The target is a nucleotidyltransferase domain-containing protein from Pyrobaculum, and the binder is a 119-residue nanobody.

Target sequence: MAIADALRSINWGRWDVEYVVLFGSAARGGAYEDVDLAVYFAGEPDLAAVAEIADAASKATGNPHVDVVVLNWDVPCALMEEIYTKGVLIYAKSRERYIDDLAKRLAICWDFEISYRKLHLLETALRAVKSRWQS

Starting nanobody: QVQLQESGGGLVQAGGSLRLSCAASGTGFVNYIYGWYRQAPGKQREWVAGITPGSPPSYADFVKGRFTISRDNAKNTVFLQMNSLKPEDTAVYYCNRSAYYRIRLTDPWGKGTQVTVSS

Co-folded model of the target and the binder:
């Protein structure tokens, strides 16, 4: 697809990034307003690098509306799931690292969701029992 | 909606200094990333400096050593101290904010504050 090809033409090696994923409506094709990128940096994220990446993506795609998610930071699980399960890989320094991160990060998010559901169900049951005892 | 108000611009001679302010309203001031951007007539808006809740500030190469971004959490205010100003620094300066994990170039922009550096 044209937007992914444009993004892949960028010299990603000029930044210290491990991988870049296109997500959101632009990744699904059809009409879109924003170019949504998720970036995982090899070291500490640098806002200067983020700004340069956004500018390069805007120029390459001709779209001034570029959003960058920094995967190194505390990203909500729902967004992380969208990025890793529905995103389009644009660049990876190491495909093995990308696959490993996908597996680890999704496993953590899915394990947390299962544990939360179990705890919530238990709390609901306990409140129901306590309510019956007070009657 | 949070509005950001830029102030502190003005006319200054080359080599001079100005201090820009960005007043933020709303809760959660410390949890956002703040950035200063500038736009000269006929040019695209460009990033100048940024500050996160937990990492050191970052600067564009063309301002390193001359500008300092800082925040005052008690006043919900972000500052840009601009020293050794050059005529090339003449622009409207904007502040902007983003969620701590997401940098958005499409976030709302204020009117900015004009900085004019005469030779």
């Amino acid at each position: 697809m044209a937007i992914a090809d444009a993004l892949r033409s960028i010299n990603w090696g000029r930044w210290d990034v491990e991988y870049v994923v296109l997500f959101g409506s632009a990744a699904r094709g059809g009409a879109y307003e924003d170019v949504d990128l998720a970036v995982y940096f090899a070291g500490e994220p640098d806002l200067a690098a983020v700004a340069e990446i956004a500018d390069a993506a805007s120029k390459a795609t001709g779209n001034p509306h570029v959003d960058v998610v920094v995967l190194n930071w505390d990203v909500p699980c729902a967004l992380m799931e969208e990025i890793y399960t529905k995103g389009v890989l644009i660049y990876a320094k190491s495909r093995e690292r990308y696959i490993d991160d996908l597996a680890k990060r999704l496993a953590i998010c899915w394990d947390f969701e299962i544990s939360y559901r179990k705890l919530h169900l238990l709390e609901t049951a306990l409140r129901a029992v306590k309510s019956r005892w007070q009657s | 909606q949070v509005q950001l108000q830029e102030s502190g611009g003005g006319l200054v001679q080359a080599g001079g200094s100005l201090r820009l302010s960005c007043a933020a309203s709303g809760t959660g001031f410390v949890n956002y990333i703040y950035g200063w951007y500038r736009q000269a007539p006929g040019k695209q808006r460009e990033w100048v400096a940024g500050i996160t809740p937990g990492s050191p500030p970052s600067y564009a190469d063309f301002v390193k050593g001359r500008f300092t971004i800082s925040r005052d959490n008690a006043k919900n205010t972000v500052f840009l101290q601009m020293n050794s100003l050059k005529p090339e620094d003449t622009a409207v300066y904007y502040c902007n904010r983003s969620a701590y994990y997401r940098i958005r170039l499409t976030d709302p922009w204020g009117k900015g504050t004009q900085v004019t550096v005469s030779s």

The site combines a helix carrying target Leu47, Ala48, Val50, Ala51 and Ala54, a strand from target His65 to Val70, and nearby residues including target Trp73 to Pro76. The nanobody meets it with its three binding loops, CDR1 to CDR3, and one framework residue. All structures and binding effects here are computed, not measured.

Numbering is sequential along each chain and follows no antibody scheme. Residues belong to the nanobody unless marked as the target's. Each candidate is made from, and compared with, the best design so far.

## Candidate 1: Arg102Gln

Q: After the Arg102Gln mutation, does predicted binding go down?

A: No, it stays about level. In CDR3, Arg102 forms a salt bridge with target Asp36 and rests against target Val69. Glutamine keeps only the Val69 contact, apparently at little net cost. The starting design is retained.

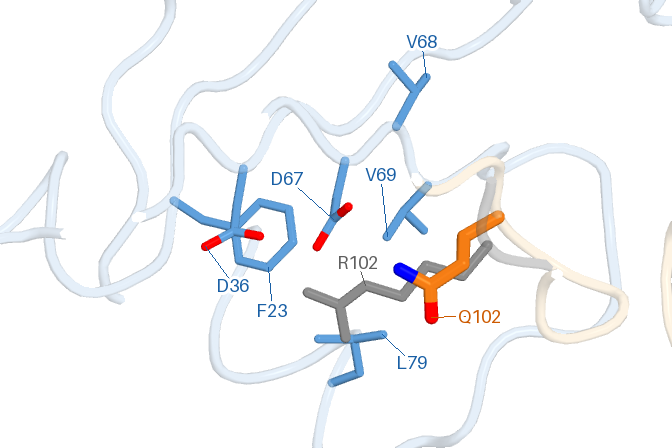
Arg102Gln, with the old side chain in gray, the new one in orange, and target residues including Asp36 and Val69 in blue. These views use one predicted model apiece and draw its polar contacts as dashes; the discussion ignores those that don't recur across predictions.

## Candidate 2: Thr52Phe

Q: In which direction does Thr52Phe shift predicted affinity?

A: Downward. Thr52 in CDR2 lies against target Leu47 and Trp73, and with phenylalanine the nanobody cannot be placed reliably. A ring suits such hydrophobic neighbors in principle, but may be too large here.

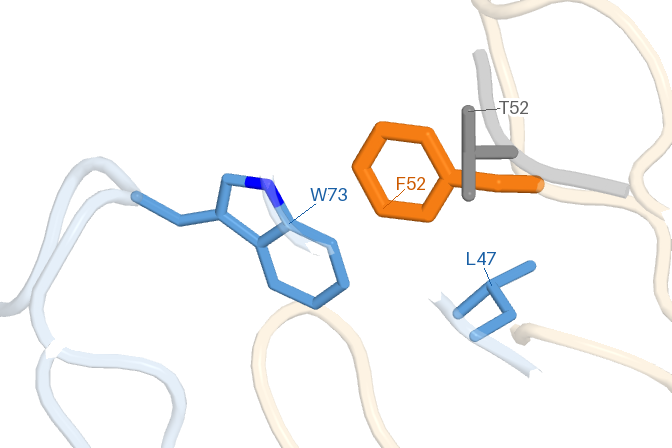
Thr52Phe beside target Leu47 and Trp73.

## Candidate 3: Gly50Lys and Tyr101Ile

Q: What do Gly50Lys and Tyr101Ile together mean for target engagement?

A: Weaker engagement is predicted. Gly50 in CDR2 only grazes target Leu47, while Tyr101 in CDR3 pairs its backbone with target Val70 and contacts target Val75, Pro76 and Leu79. The double mutant has no well-defined pose, and neither mutation can be blamed alone.

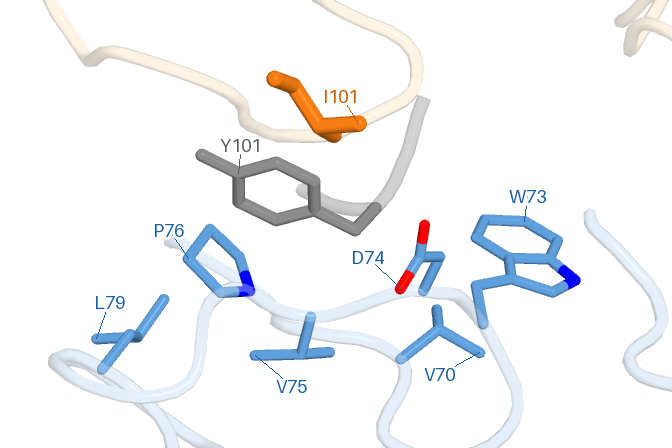
Tyr101Ile, overlaid on the earlier design's pose, near target Val70, Val75, Pro76 and Leu79.

## Candidate 4: Ile51Trp

Q: Does computed binding fall after Ile51Trp?

A: Yes, it falls. Ile51 in CDR2 hardly reaches target Leu47, so its contacts explain little. Tryptophan leaves the binding mode uncertain, perhaps because its bulk disturbs the nanobody's own packing.

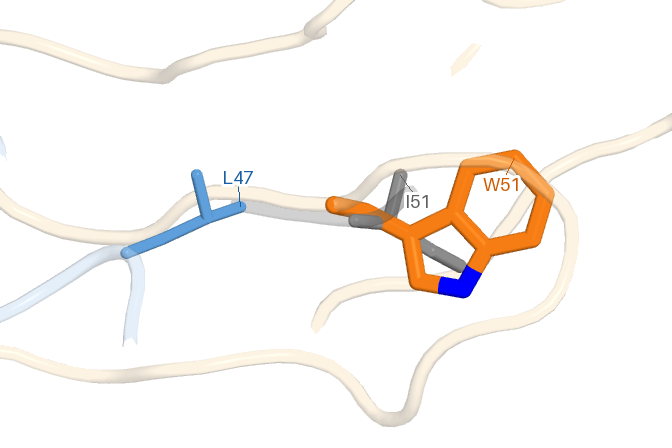
Ile51Trp near target Leu47.

## Candidate 5: Tyr101Arg

Q: Which way does Tyr101Arg move affinity?

A: Affinity is expected to drop. Tyrosine's ring sits against target Val75, Pro76 and Leu79, whereas arginine yields no dependable complex. A flexible, charged side chain is probably a poor match for this nonpolar patch.

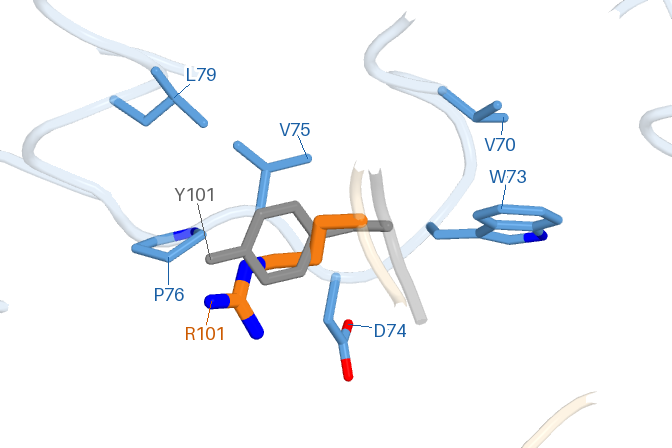
Tyr101Arg with target Asp74, Val75, Pro76 and Leu79.

## Candidate 6: Ser58Tyr

Q: What is the predicted consequence of Ser58Tyr for engagement?

A: Probably weaker engagement. Ser58 in CDR2 hydrogen-bonds to target Asp46 and touches target Leu47, but the mutant's placement is unresolved. Tyrosine also has a hydroxyl, though its ring may hold that group too far out.

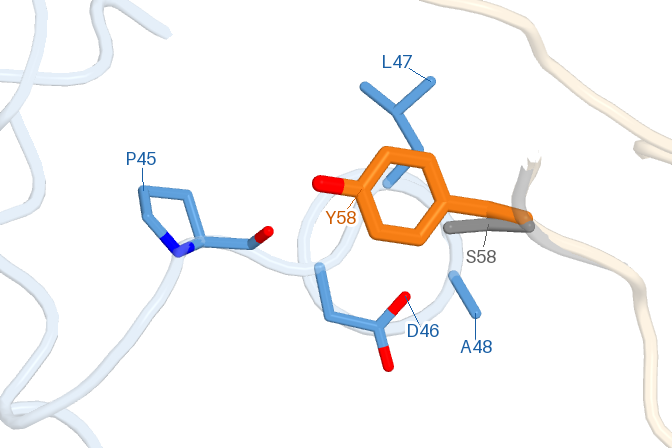
Ser58Tyr, overlaid on the earlier design's pose, beside target Asp46, Leu47 and Ala48.

## Candidate 7: Ser58Pro

Q: With Ser58Pro, does predicted binding go down?

A: Yes, it goes down. Proline has no hydroxyl to offer target Asp46 and restricts the backbone, and no convincing pose emerges. Both mutations at this position suggest a preference for a small hydrogen-bonding side chain.

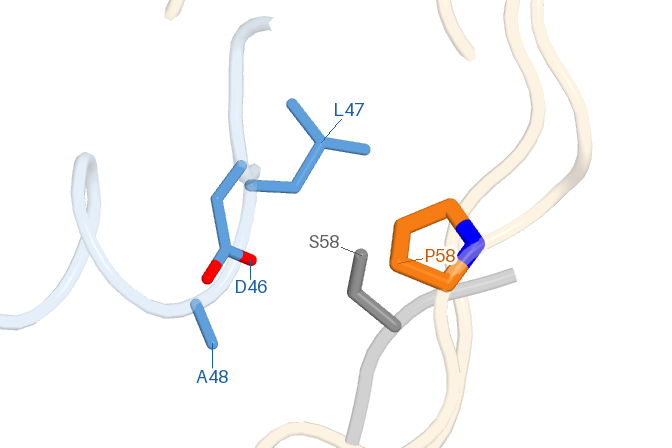
Ser58Pro beside target Asp46, Leu47 and Ala48.

## Candidate 8: Leu105Ile

Q: In which direction does Leu105Ile shift affinity?

A: Neither; modelled affinity is about the same. Leu105 in CDR3 leans on target Ala54, while isoleucine instead makes a backbone hydrogen bond to target Asp67. The loss and gain may balance. The starting design is still the best design so far.

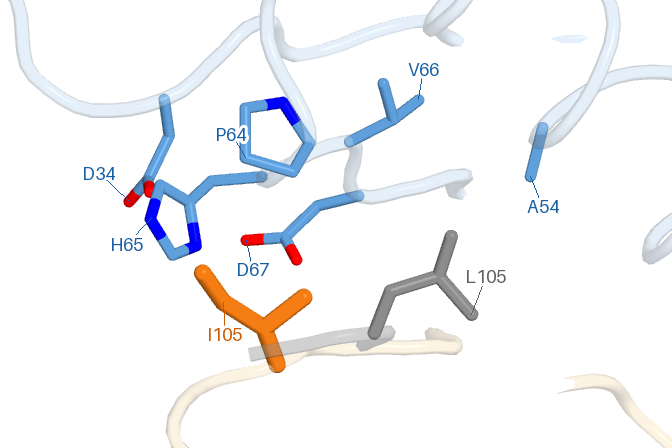
Leu105Ile among target Ala54, His65, Val66 and Asp67.

## Candidate 9: Arg104Ser

Q: What does Arg104Ser do to target engagement?

A: Stronger engagement is predicted. Arg104 in CDR3 lies against target Asp67 and forms a salt bridge with it, and serine replaces both with a hydrogen bond. Exposed salt bridges often contribute little, and a short side chain may engage the same carboxylate with less loss of flexibility. Arg104Ser is carried forward.

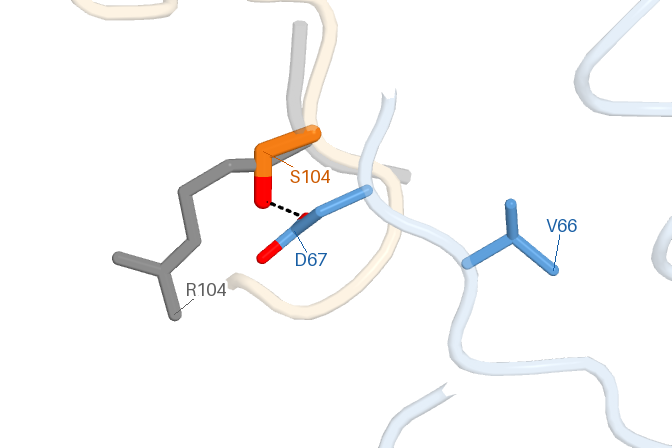
Arg104Ser beside target Val66 and Asp67.

## Candidate 10: Thr52Val

Q: After Thr52Val, does computed binding decline?

A: Yes, sharply. Thr52 now contacts just target Leu47, and with valine no reliable arrangement is found. Valine has nearly the same shape but lacks the hydroxyl, so that group may matter, although the target contacts do not show why.

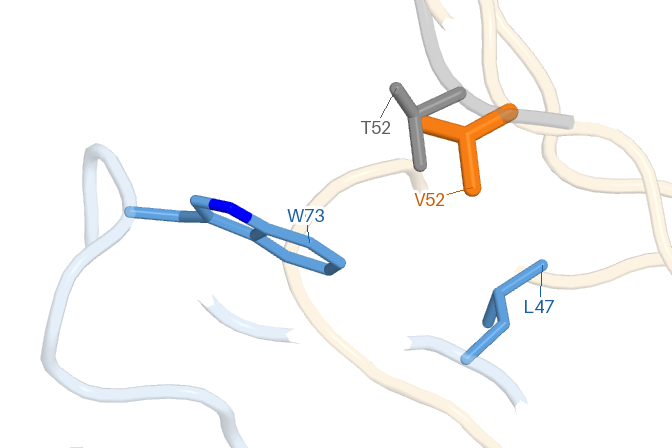
Thr52Val with target Leu47 and Trp73.

## Candidate 11: Arg102Tyr

Q: Which way does Arg102Tyr shift predicted affinity?

A: Downward. In the best design so far, Arg102 touches target Val69 but no longer bridges to target Asp36. Tyrosine makes the pose uncertain, and its rigid ring may fit poorly along the target strand.

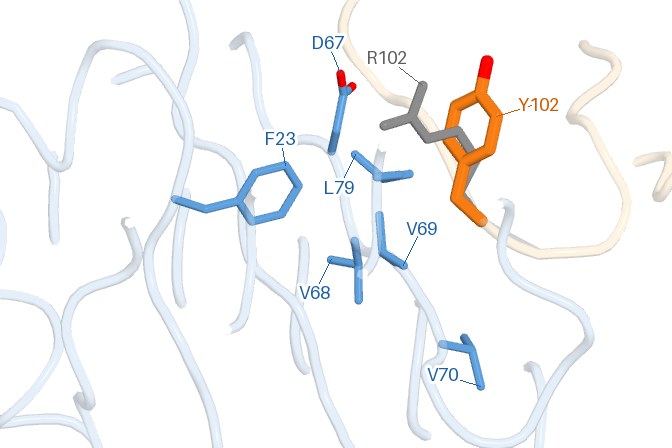
Arg102Tyr near target Phe23, Asp67 and Val69.

## Candidate 12: Tyr101Phe

Q: What follows for engagement from Tyr101Phe?

A: It is expected to weaken. Phenylalanine keeps the backbone bond to target Val70 and the packing against target Val75, Pro76 and Leu79, while Arg102 gains a contact with target Asp67. Tyrosine's hydroxyl seems to help in a way these contacts leave unexplained.

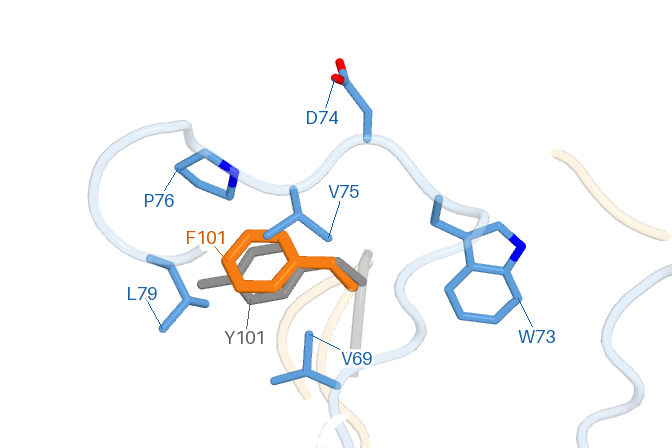
Tyr101Phe with target Val75, Pro76 and Leu79.

## Candidate 13: Arg102Gln

Q: With Ser104 in place, does Arg102Gln lower predicted binding?

A: No, it raises it greatly. Glutamine rests on target Val69 as arginine does, while Ile103 gains a contact with target Ala51 and Thr52 loses its contact with target Leu47. These small shifts hardly explain so large a gain.

The same mutation is neutral alongside Arg104, so its effect depends on position 104. One possibility is that Arg102, now without its salt bridge, brings an unpaired charge to the interface that glutamine removes. Arg102Gln is carried forward.

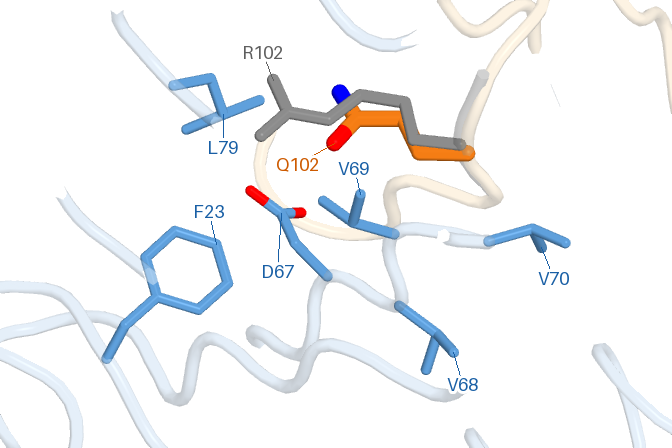
Arg102Gln near target Phe23, Asp67, Val69 and Leu79.

## Candidate 14: Leu105Asn

Q: In which direction does Leu105Asn move modelled affinity?

A: Steeply downward. Leu105 now shares a backbone hydrogen bond with target Val66, and the asparagine mutant cannot be positioned with confidence. Since isoleucine is tolerated in an earlier design, this position probably needs a hydrophobic side chain.

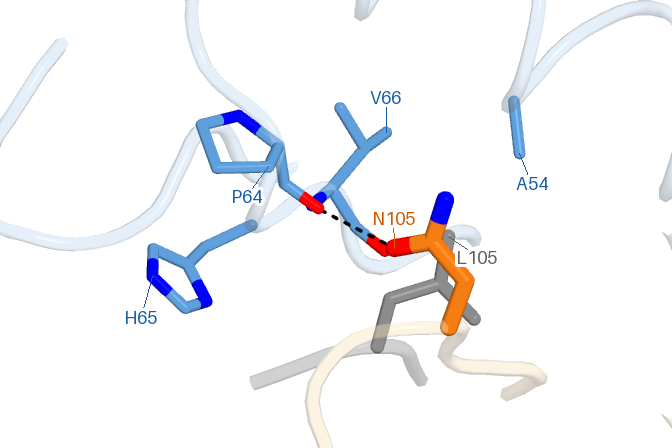
Leu105Asn among target Ala54, Pro64, His65 and Val66.

## Candidate 15: Val30Glu and Pro56Lys

Q: How do Val30Glu and Pro56Lys together affect engagement?

A: It is predicted to strengthen. Position 30 in CDR1 has no lasting target contact before or after, and position 56 in CDR2 goes from none to brushing target Leu47. Elsewhere, Thr52 and Ser58 regain target Leu47 and Leu105 regains target Ala54, while Ile103 loses target Ala51. The benefit may be indirect, and neither mutation can be credited alone. Both are carried forward.

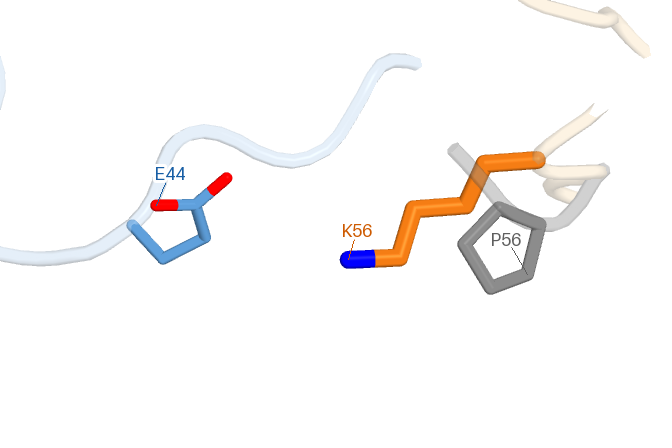
Pro56Lys with target Glu44.

## Candidate 16: Tyr101Val

Q: Does predicted binding go down after Tyr101Val?

A: Yes, by a large margin. Tyr101 now covers target Val69 as well as Val75, Pro76 and Leu79. Valine gives no trustworthy pose and is probably too short to span this patch.

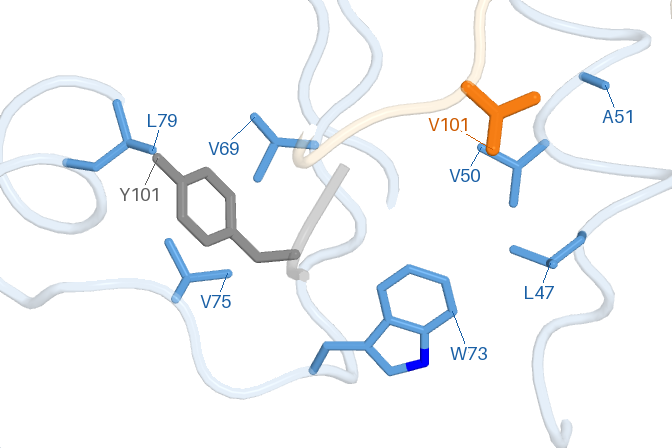
Tyr101Val, overlaid on the earlier design's pose, with target Val69, Trp73, Val75 and Leu79.

## Candidate 17: Gln102Tyr

Q: Which way does Gln102Tyr shift computed affinity?

A: Far downward. Tyrosine keeps glutamine's contact with target Val69 and adds target Asp67. However, Tyr100 loses its hydrogen bond to the backbone of target Asp74, and Tyr101 loses target Val69. The ring appears to fit at its neighbors' expense.

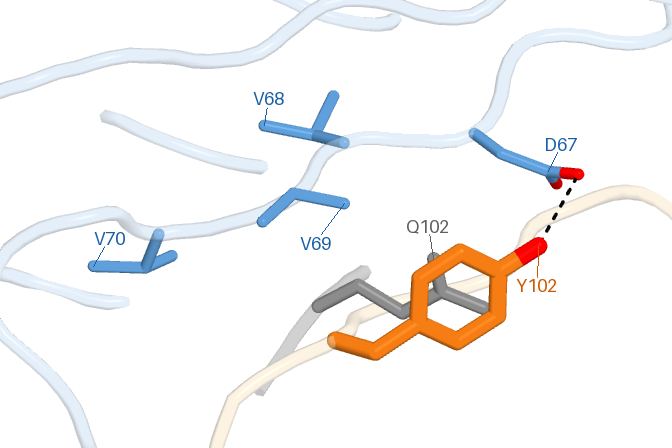
Gln102Tyr beside target Asp67, Val68, Val69 and Val70.

## Candidate 18: Tyr59Leu and Thr106Val

Q: What is the consequence of Tyr59Leu with Thr106Val for engagement?

A: Little change is predicted. Position 59 in CDR2 loses a faint contact with target Ala48, whose backbone gains a hydrogen bond from Ser58. In CDR3, position 106 still touches target Asp34 and His65 but trades its hydrogen bond to target Asp67 for packing against target Val66. The effects may cancel, and neither mutation is kept.

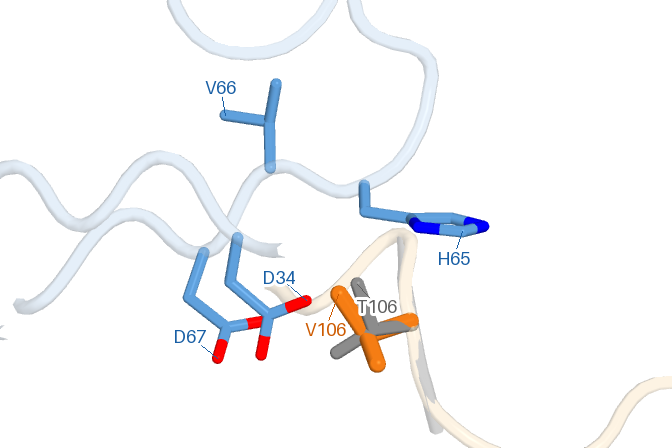
Thr106Val among target Asp34, His65, Val66 and Asp67.

## What this target wants

The best design overall is candidate 15, carrying Val30Glu, Pro56Lys, Arg102Gln and Arg104Ser. It is predicted to bind far better than the start, with a confidently modelled interface.

Final sequence: QVQLQESGGGLVQAGGSLRLSCAASGTGFENYIYGWYRQAPGKQREWVAGITPGSKPSYADFVKGRFTISRDNAKNTVFLQMNSLKPEDTAVYYCNRSAYYQISLTDPWGKGTQVTVSS

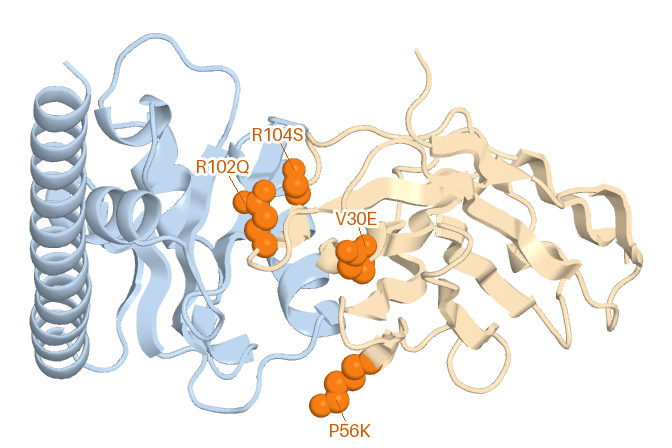
The final complex, with the target in pale blue, the nanobody in pale orange, and side chains that differ from the start as orange spheres.

The predictions favor a CDR3 that runs along the target strand, with Tyr101, Ile103 and Leu105 pairing their backbones with target Val70, Val68 and Val66. Their side chains cover nonpolar surface. Tyrosine outperforms every replacement tried at 101, even phenylalanine, while 105 accepts leucine or isoleucine. Between them, neutral polar residues do best: Ser104 bonds to target Asp67 and, in its company, glutamine is preferred at 102.

Around target Leu47, Ile33 and framework Trp47 provide packing, though neither is varied, and the small hydroxyl-bearing Thr52 and Ser58 are favored. Glu30 and Lys56 are supported only as a pair. The predictions argue against large rings at 51, 52, 58 and 102, valine at 52, proline at 58 and asparagine at 105.